The binder covered a surface near the N-terminus of a cupin type-2 domain-containing protein from leotiomyceta, made up mostly of loops, with short stretches of helix and strand. The binder was a nanobody (VHH), numbered here sequentially along its chain.

Target sequence: MEIPTDQPTEVVVLPANYTSVNPPESFSDSRRGELTWHTLFSTPSTPTSDMSAGIAVCPPRTGRLHQHRHAQAEIYYILEGRGTVAVNGVEHPVEKGCAMFIPGDADHAVINDSEDELKWLYVFPTGAFTDVHYMFSHEAEKAS

Starting nanobody: EVQLVESGGGLVQAGGSLRLSCVASGIDIKTAIIAWYRQPPGNERDWVATIYKKQIMYADSVKGRFTVSRDNAKNTLYLQMNSLEPEDTATYYCWDYLRNIWGQGTLVTVSS

The two are predicted to dock like this:
């Protein structure tokens, strides 16, 4: 009999082809951006805790994640391509191999004006992606 | 080719028990991440439990009452539901996270 636990006890390994054989997620509202992503780990979909992670892709020339904020800090690691990550109005050029720590509550956006896809790993310090409440700048202005 | 089929639903009195089955074909449940979800009438799907290898996680609302188990020889996942309450009334689905495949569901009705 398996006893339920509050903490994961198994390593979770996704197959190498996970993002190529599964359809990506996207926003239905283009005012949030033009990009896709795959959730890698998030409670309760995976039996994991403390962290959640995904892979985002901004298409060439048009790819955008529009300015937003959330309470959690976030790590980006650039897997492919080049682009710009704006944080609190300051633009940071990024390319494959760059790592970024984005503080909690910082406004940030991702811009891909390049000819190639911009692809990055993102990581949150909370186990459930649903704990991350996105506040897009255009949505915050309307609510005021 | 990949398919999940739930069964074992039905009508049960409050306080009763049911065991649901999820039979998988085209995948090996030993290495899959499988979850049970339920959809109450007129509502959205709610997470119930997730199993991967020996690790099982449960929603707070079912902890201590529901138990997930697996029969690897039959490639079948089970949900043992005890101390059933009317709020457990829902269509129950199993879901393969890695392939994003849902079963067709099995209806559980708990009467008072």
């Amino acid at each position: 009999m398996e006893i339920p636990t509050d903490q994961p006890t198994e390593v979770v390994v996704l197959p190498a082809n996970y993002t190529s054989v599964n359809p990506p997620e996207s926003f239905s509202d283009s005012r949030r951006g033009e990009l896709t992503w795959h959730t890698l780990f998030s409670t309760p979909s995976t039996p994991t805790s403390d962290m959640s992670a995904g892979i985002a892709v901004c298409p060439p020339r048009t790819g955008r994640l529009h300015q937003h904020r959330h309470a959690q800090a976030e790590i980006y690691y650039i897997l492919e391509g080049r682009g710009t990550v704006a944080v609190n109005g300051v633009e940071h050029p990024v390319e494959k191999g760059c790592a970024m720590f984005i503080p909690g509550d910082a406004d940030h956006a991702v811009i891909n004006d390049s000819e190639d896809e911009l692809k990055w790993l993102y990581v949150f310090p909370t186990g459930a992606f649903t704990d991350v409440h996105y506040m897009f700048s255009h949505e915050a202005e309307k609510a005021s | 080719e990949v398919q999940l089929v739930e069964s074992g639903g039905g009508l049960v009195q409050a306080g009763g028990s049911l065991r649901l089955s999820c039979v998988a074909s085209g995948i090996d449940i030993k290495t899959a991440i499988i979850a049970w979800y339920r959809q109450p009438p007129g509502n959205e799907r709610d997470w119930v439990a997730t199993i991967y290898k020996k690790q099982i996680m449960y929603a707070d609302s079912v902890k201590g009452r529901f138990t997930v188990s697996r029969d690897n020889a039959k490639n079948t996942l089970y949900l043992q539901m005890n101390s059933l309450e009317p709020e457990d009334t829902a269509t129950y689905y199993c879901w393969d996270y890695l392939r994003n495949i849902w079963g067709q569901g099995t209806l559980v009705t708990v009467s008072s």

All structures and binding changes were computed, not measured, and reflect a model's judgment of each variant's interface. Each round made substitutions in the reference, the best nanobody so far.

## Round 1

On this prediction, T50S+Y97V+R99G would make binding much weaker. In CDR3, Y97 had packed against target Y18, S45 and T46, and R99 had grazed target N22; in CDR2, T50 had hydrogen-bonded to the target's P44 backbone. The variant could not be placed reliably. Losing the aromatic ring was a plausible cause, though all three side chains shrank.

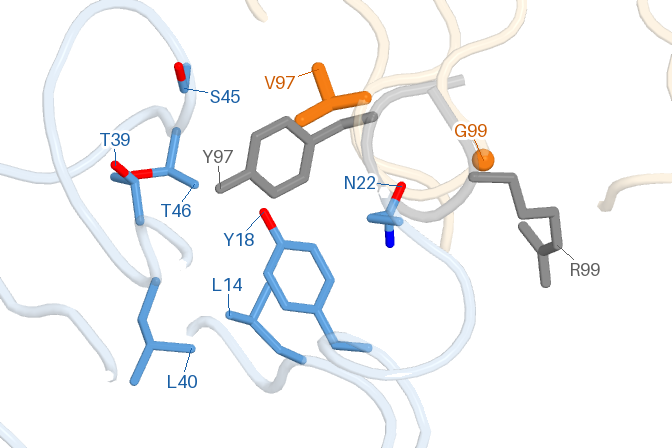
Y97V and R99G near target Y18, N22, S45 and T46, with old side chains gray, new ones orange and target residues blue. The close-ups each come from a single predicted structure, whose polar contacts are dashed; some don't hold up in repeat predictions, and the text doesn't count them.

## Round 2

The K53R+Y97F variant looked like a better binder in the model and became the reference. F97 kept the ring's packing, gave up hydrogen bonds to target Y18, T39 and L40, and gained a backbone hydrogen bond to target N22. The tyrosine hydroxyl therefore seemed dispensable. In CDR2, R53 lost the lysine's contact with target E10, while Y52 gained a hydrogen bond to the target's V13 backbone. Neither substitution could be credited alone.

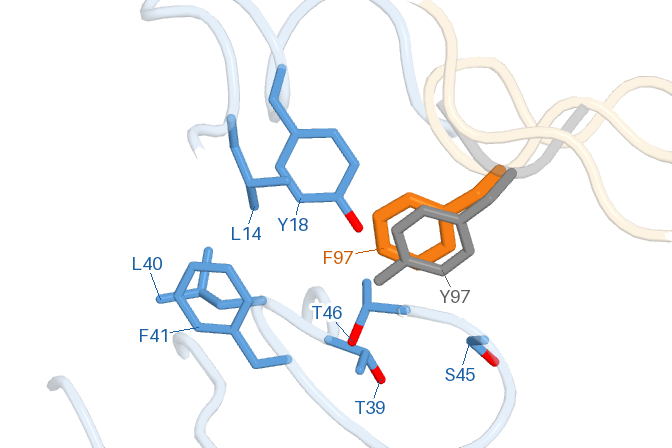
Y97F beside target Y18, T39, L40, S45 and T46.

## Round 3

With Y52F+Q55R+L98E in place, predicted binding was far weaker than for the reference. Y52 and Q55 had hydrogen-bonded to the backbone of target V13 and T9, and L98 had rested against target P15 and Y18. No dependable pose emerged. Disturbing those bonds or putting charge on a nonpolar patch could each have been costly.

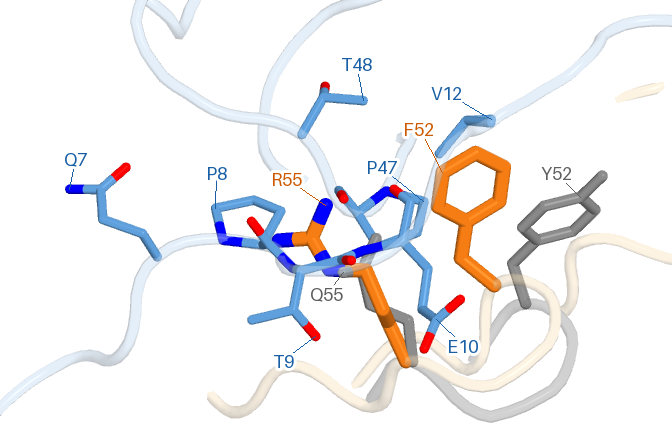
Q55R and Y52F overlaid on the reference pose, near target T9, E10, V12 and P47.

## Round 4

The computed effect of Y52N+L98Y was strongly unfavorable, with no settled binding position. Asparagine lacked the ring that Y52 had laid against target V12 and P47, and tyrosine may have fitted poorly in leucine's place beside target P15 and Y18.

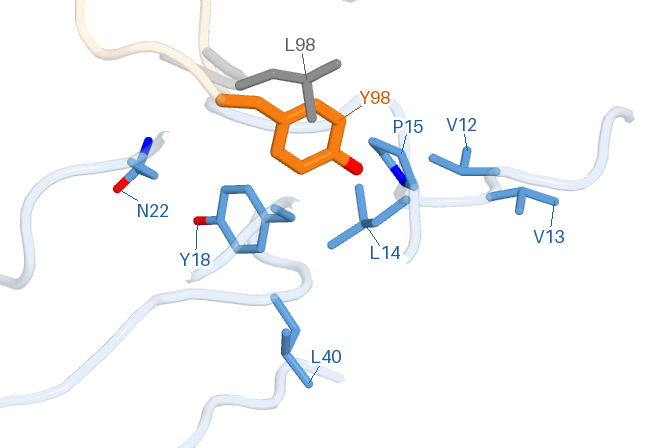
L98Y overlaid on the reference pose, near target P15, Y18 and N22.

## Round 5

F97G+R99Y brought a large decrease in predicted binding and left the pose uncertain. Glycine removed the ring lying against target Y18, S45 and T46, probably a greater loss than any change to R99's contact with target V21.

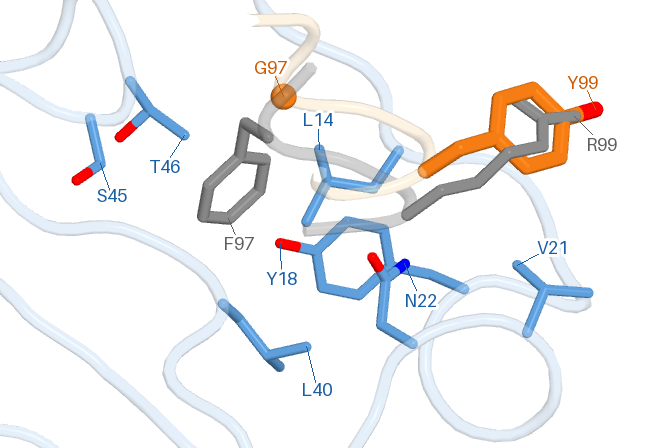
F97G and R99Y near target Y18, V21, S45 and T46.

## Round 6

By the model's estimate, I33L+M57L+R99S would weaken binding sharply. I33 in CDR1 had brushed the target's S45–P47 loop, M57 in CDR2 had packed against target T43 and P47, and R99 had met target V21. Both leucines preserved nonpolar character, so shape may have mattered, but without a credible pose the cause stayed unclear.

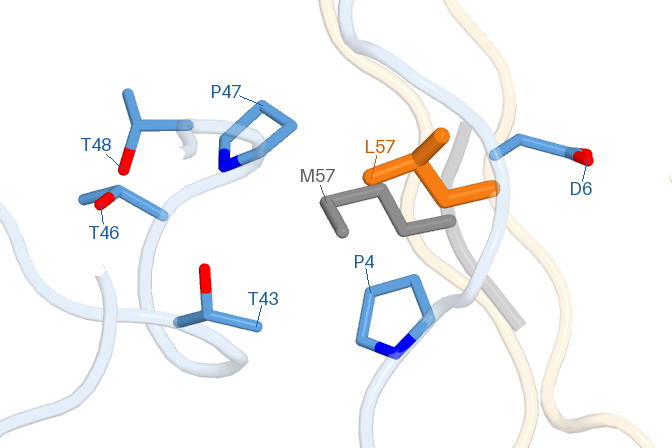
M57L near target T43, T46 and P47.

## Round 7

The Y52R+N100I variant looked like a much poorer binder computationally and found no convincing placement. N100 in CDR3 had only skimmed target N22 and P23. The likelier problem was trading Y52's flat ring for a flexible, charged chain beside nonpolar target V12 and P47.

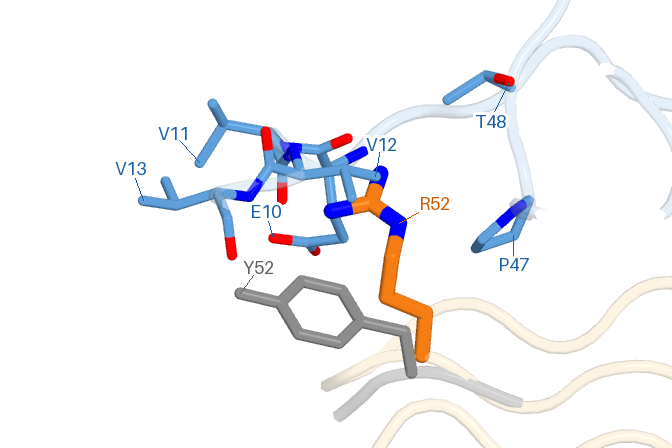
Y52R overlaid on the reference pose, near target V12, V13 and P47.

## Round 8

With R99Y+N100D in place, modelled binding was stronger, and this variant became the reference. Y99 packed against target V21 as arginine had, perhaps offering a better nonpolar face, and D100 made fuller contact with target P23. Elsewhere, binder I51 and S69 met the target's N-terminus, while Q55 lost its contact with target P8 and its bond to T9. Since R99Y was tolerated here, round 5's loss probably came from F97G.

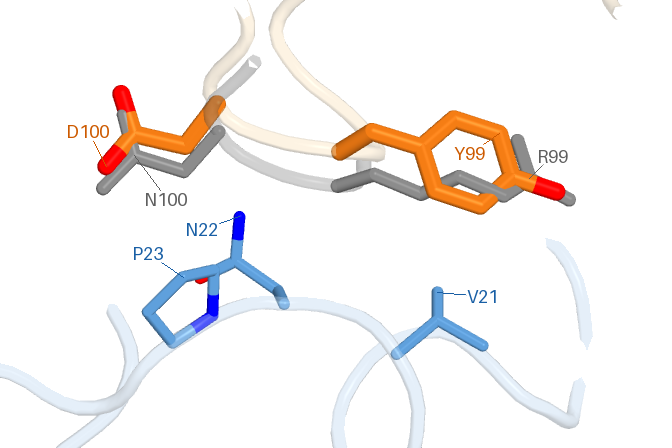
R99Y and N100D beside target V21, N22 and P23.

## Round 9

The predicted effect of Q55M+I56Y+F97T was highly unfavorable, and the pose was unreliable. Q55 had by then been hydrogen-bonding to the target's E10 backbone, which a methionine side chain could hardly do. I56 had lain along target P4–D6. Threonine at 97 also removed the ring against target L14 and Y18, another likely cost.

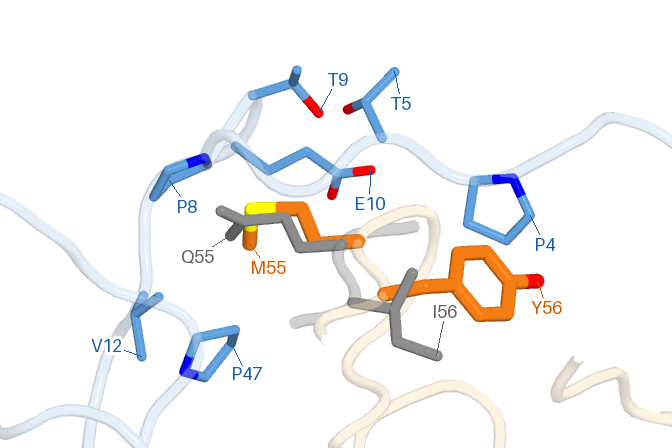
Q55M and I56Y near target P4, T5, T9 and E10.

## Round 10

I33V+L98K produced a steep decrease in computed binding, with no trustworthy complex. Valine shortened the side chain touching target T46. Lysine put a charge where leucine had nestled against target P15, Y18 and V21, plausibly a poor match for those largely nonpolar groups.

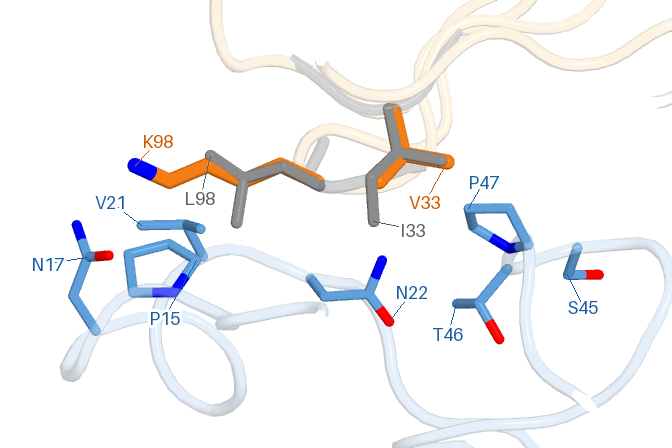
L98K and I33V overlaid on the reference pose, near target P15, V21 and T46.

## Round 11

On this prediction, I33A+F97Y would leave binding far weaker. Alanine trimmed the contact with target T46, and tyrosine restored the hydroxyl at 97. The model could not position the variant. Because the starting nanobody had accommodated Y97, suspicion fell on I33A or the combination.

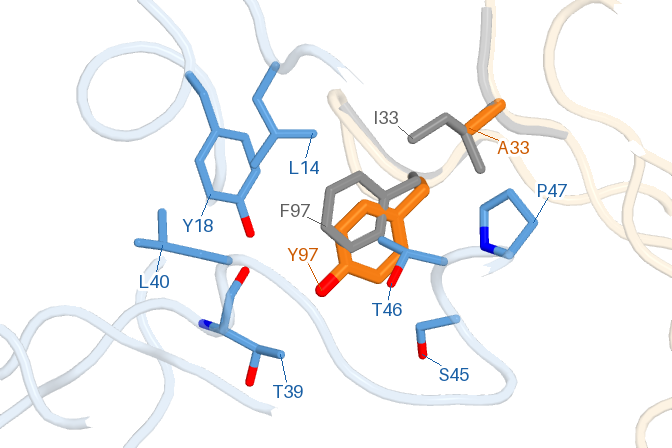
F97Y and I33A overlaid on the reference pose, near target Y18, L40 and T46.

## Round 12

The K30D+I33P+I34M variant looked like a better binder in the prediction and became the reference. P33 packed against target T46 and P47, where isoleucine had met only T46. Positions 30 and 34 made no lasting target contact before or after. Binder T31 gained target P15 and T50 gained T46 and P47, while I51 and I56 left target P4, and M57 left P44. Proline's rigid ring may have helped shape CDR1, though its contribution was not isolated.

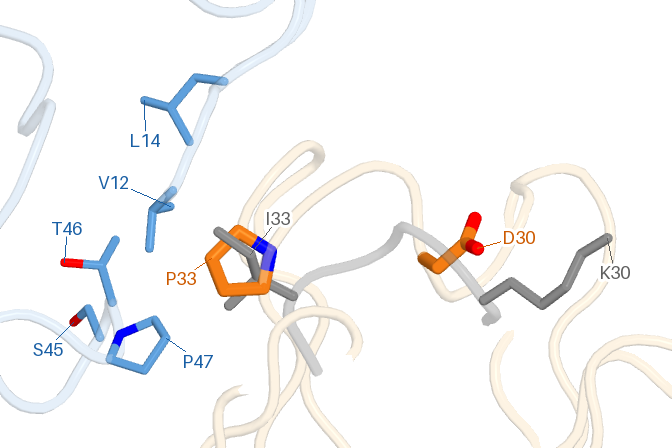
I33P and K30D, with target V12, L14, T46 and P47.

## Round 13

With P33L+L98G+Y99N in place, expected binding fell far below that of the reference, and no clear pose remained. Proline's fit against target T46 and P47 was altered, while CDR3 lost the side chains covering target P15, Y18 and V21, probably stripping away much nonpolar contact.

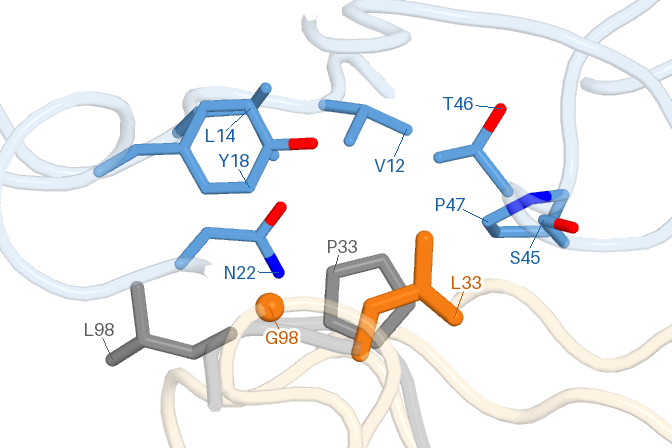
L98G and P33L overlaid on the reference pose, near target Y18, N22, T46 and P47.

## Round 14

The modelled effect of T50W+L98Q was severely unfavorable, leaving the placement in doubt. T50 had bonded to the target's P44 backbone and packed against T46 and P47, a space likely too tight for tryptophan. Glutamine also made the contact with target P15, Y18 and V21 polar.

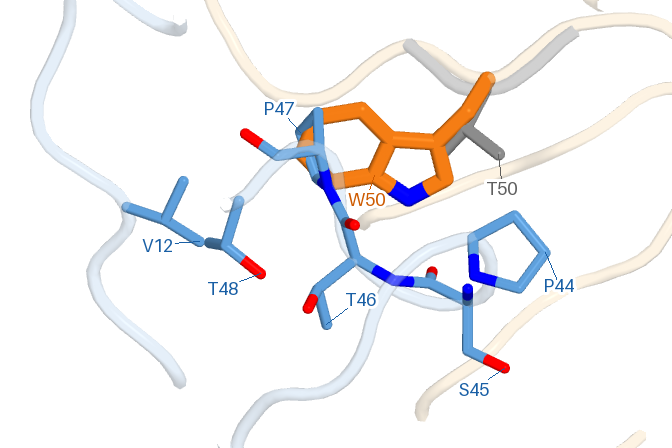
T50W overlaid on the reference pose, near target P44, T46 and P47.

## Round 15

P33Y+Q55M gave a large decrease in predicted binding and no reliable pose. Tyrosine may have crowded target T46 and P47, where proline had fitted. Methionine removed the amide of Q55, a residue that had again been bonding to the target's T9 backbone.

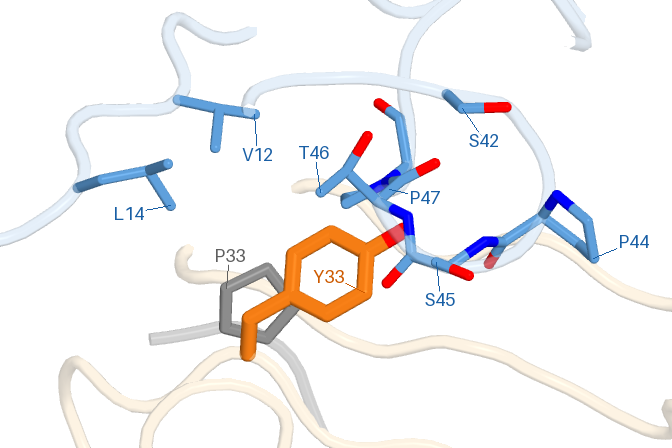
P33Y overlaid on the reference pose, near target S45, T46 and P47.

## What the target wants

The best design came from round 12 and carried K30D+I33P+I34M+K53R+Y97F+R99Y+N100D. Its predicted binding was far stronger than the starting nanobody's, with a confidently modelled interface.

Final nanobody: EVQLVESGGGLVQAGGSLRLSCVASGIDIDTAPMAWYRQPPGNERDWVATIYRKQIMYADSVKGRFTVSRDNAKNTLYLQMNSLEPEDTATYYCWDFLYDIWGQGTLVTVSS

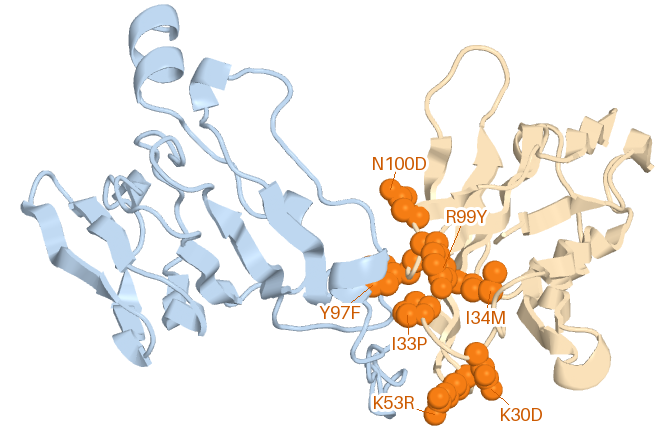
The final complex, with the target pale blue, the binder pale orange and side chains differing from the start as orange spheres.

The predictions favored a nonpolar CDR3 face over target L14, P15, Y18 and V21: phenylalanine at 97, leucine at 98 and tyrosine at 99, followed by D100 against target P23. Around the target's P44–P47 loop they favored compact P33 and T50, supported by binder W47, M57 and W95. Polar anchors came from binder T50, Y52 and Q55, which hydrogen-bonded to the target backbone, and from a salt bridge between framework K63 and target D6.

Substitutions always came in groups, so these preferences remained inferences. The predictions argued against losing the ring at 97, placing large aromatics at 33 or 50, and replacing Y52, Q55 or L98, even with a close relative such as phenylalanine at 52.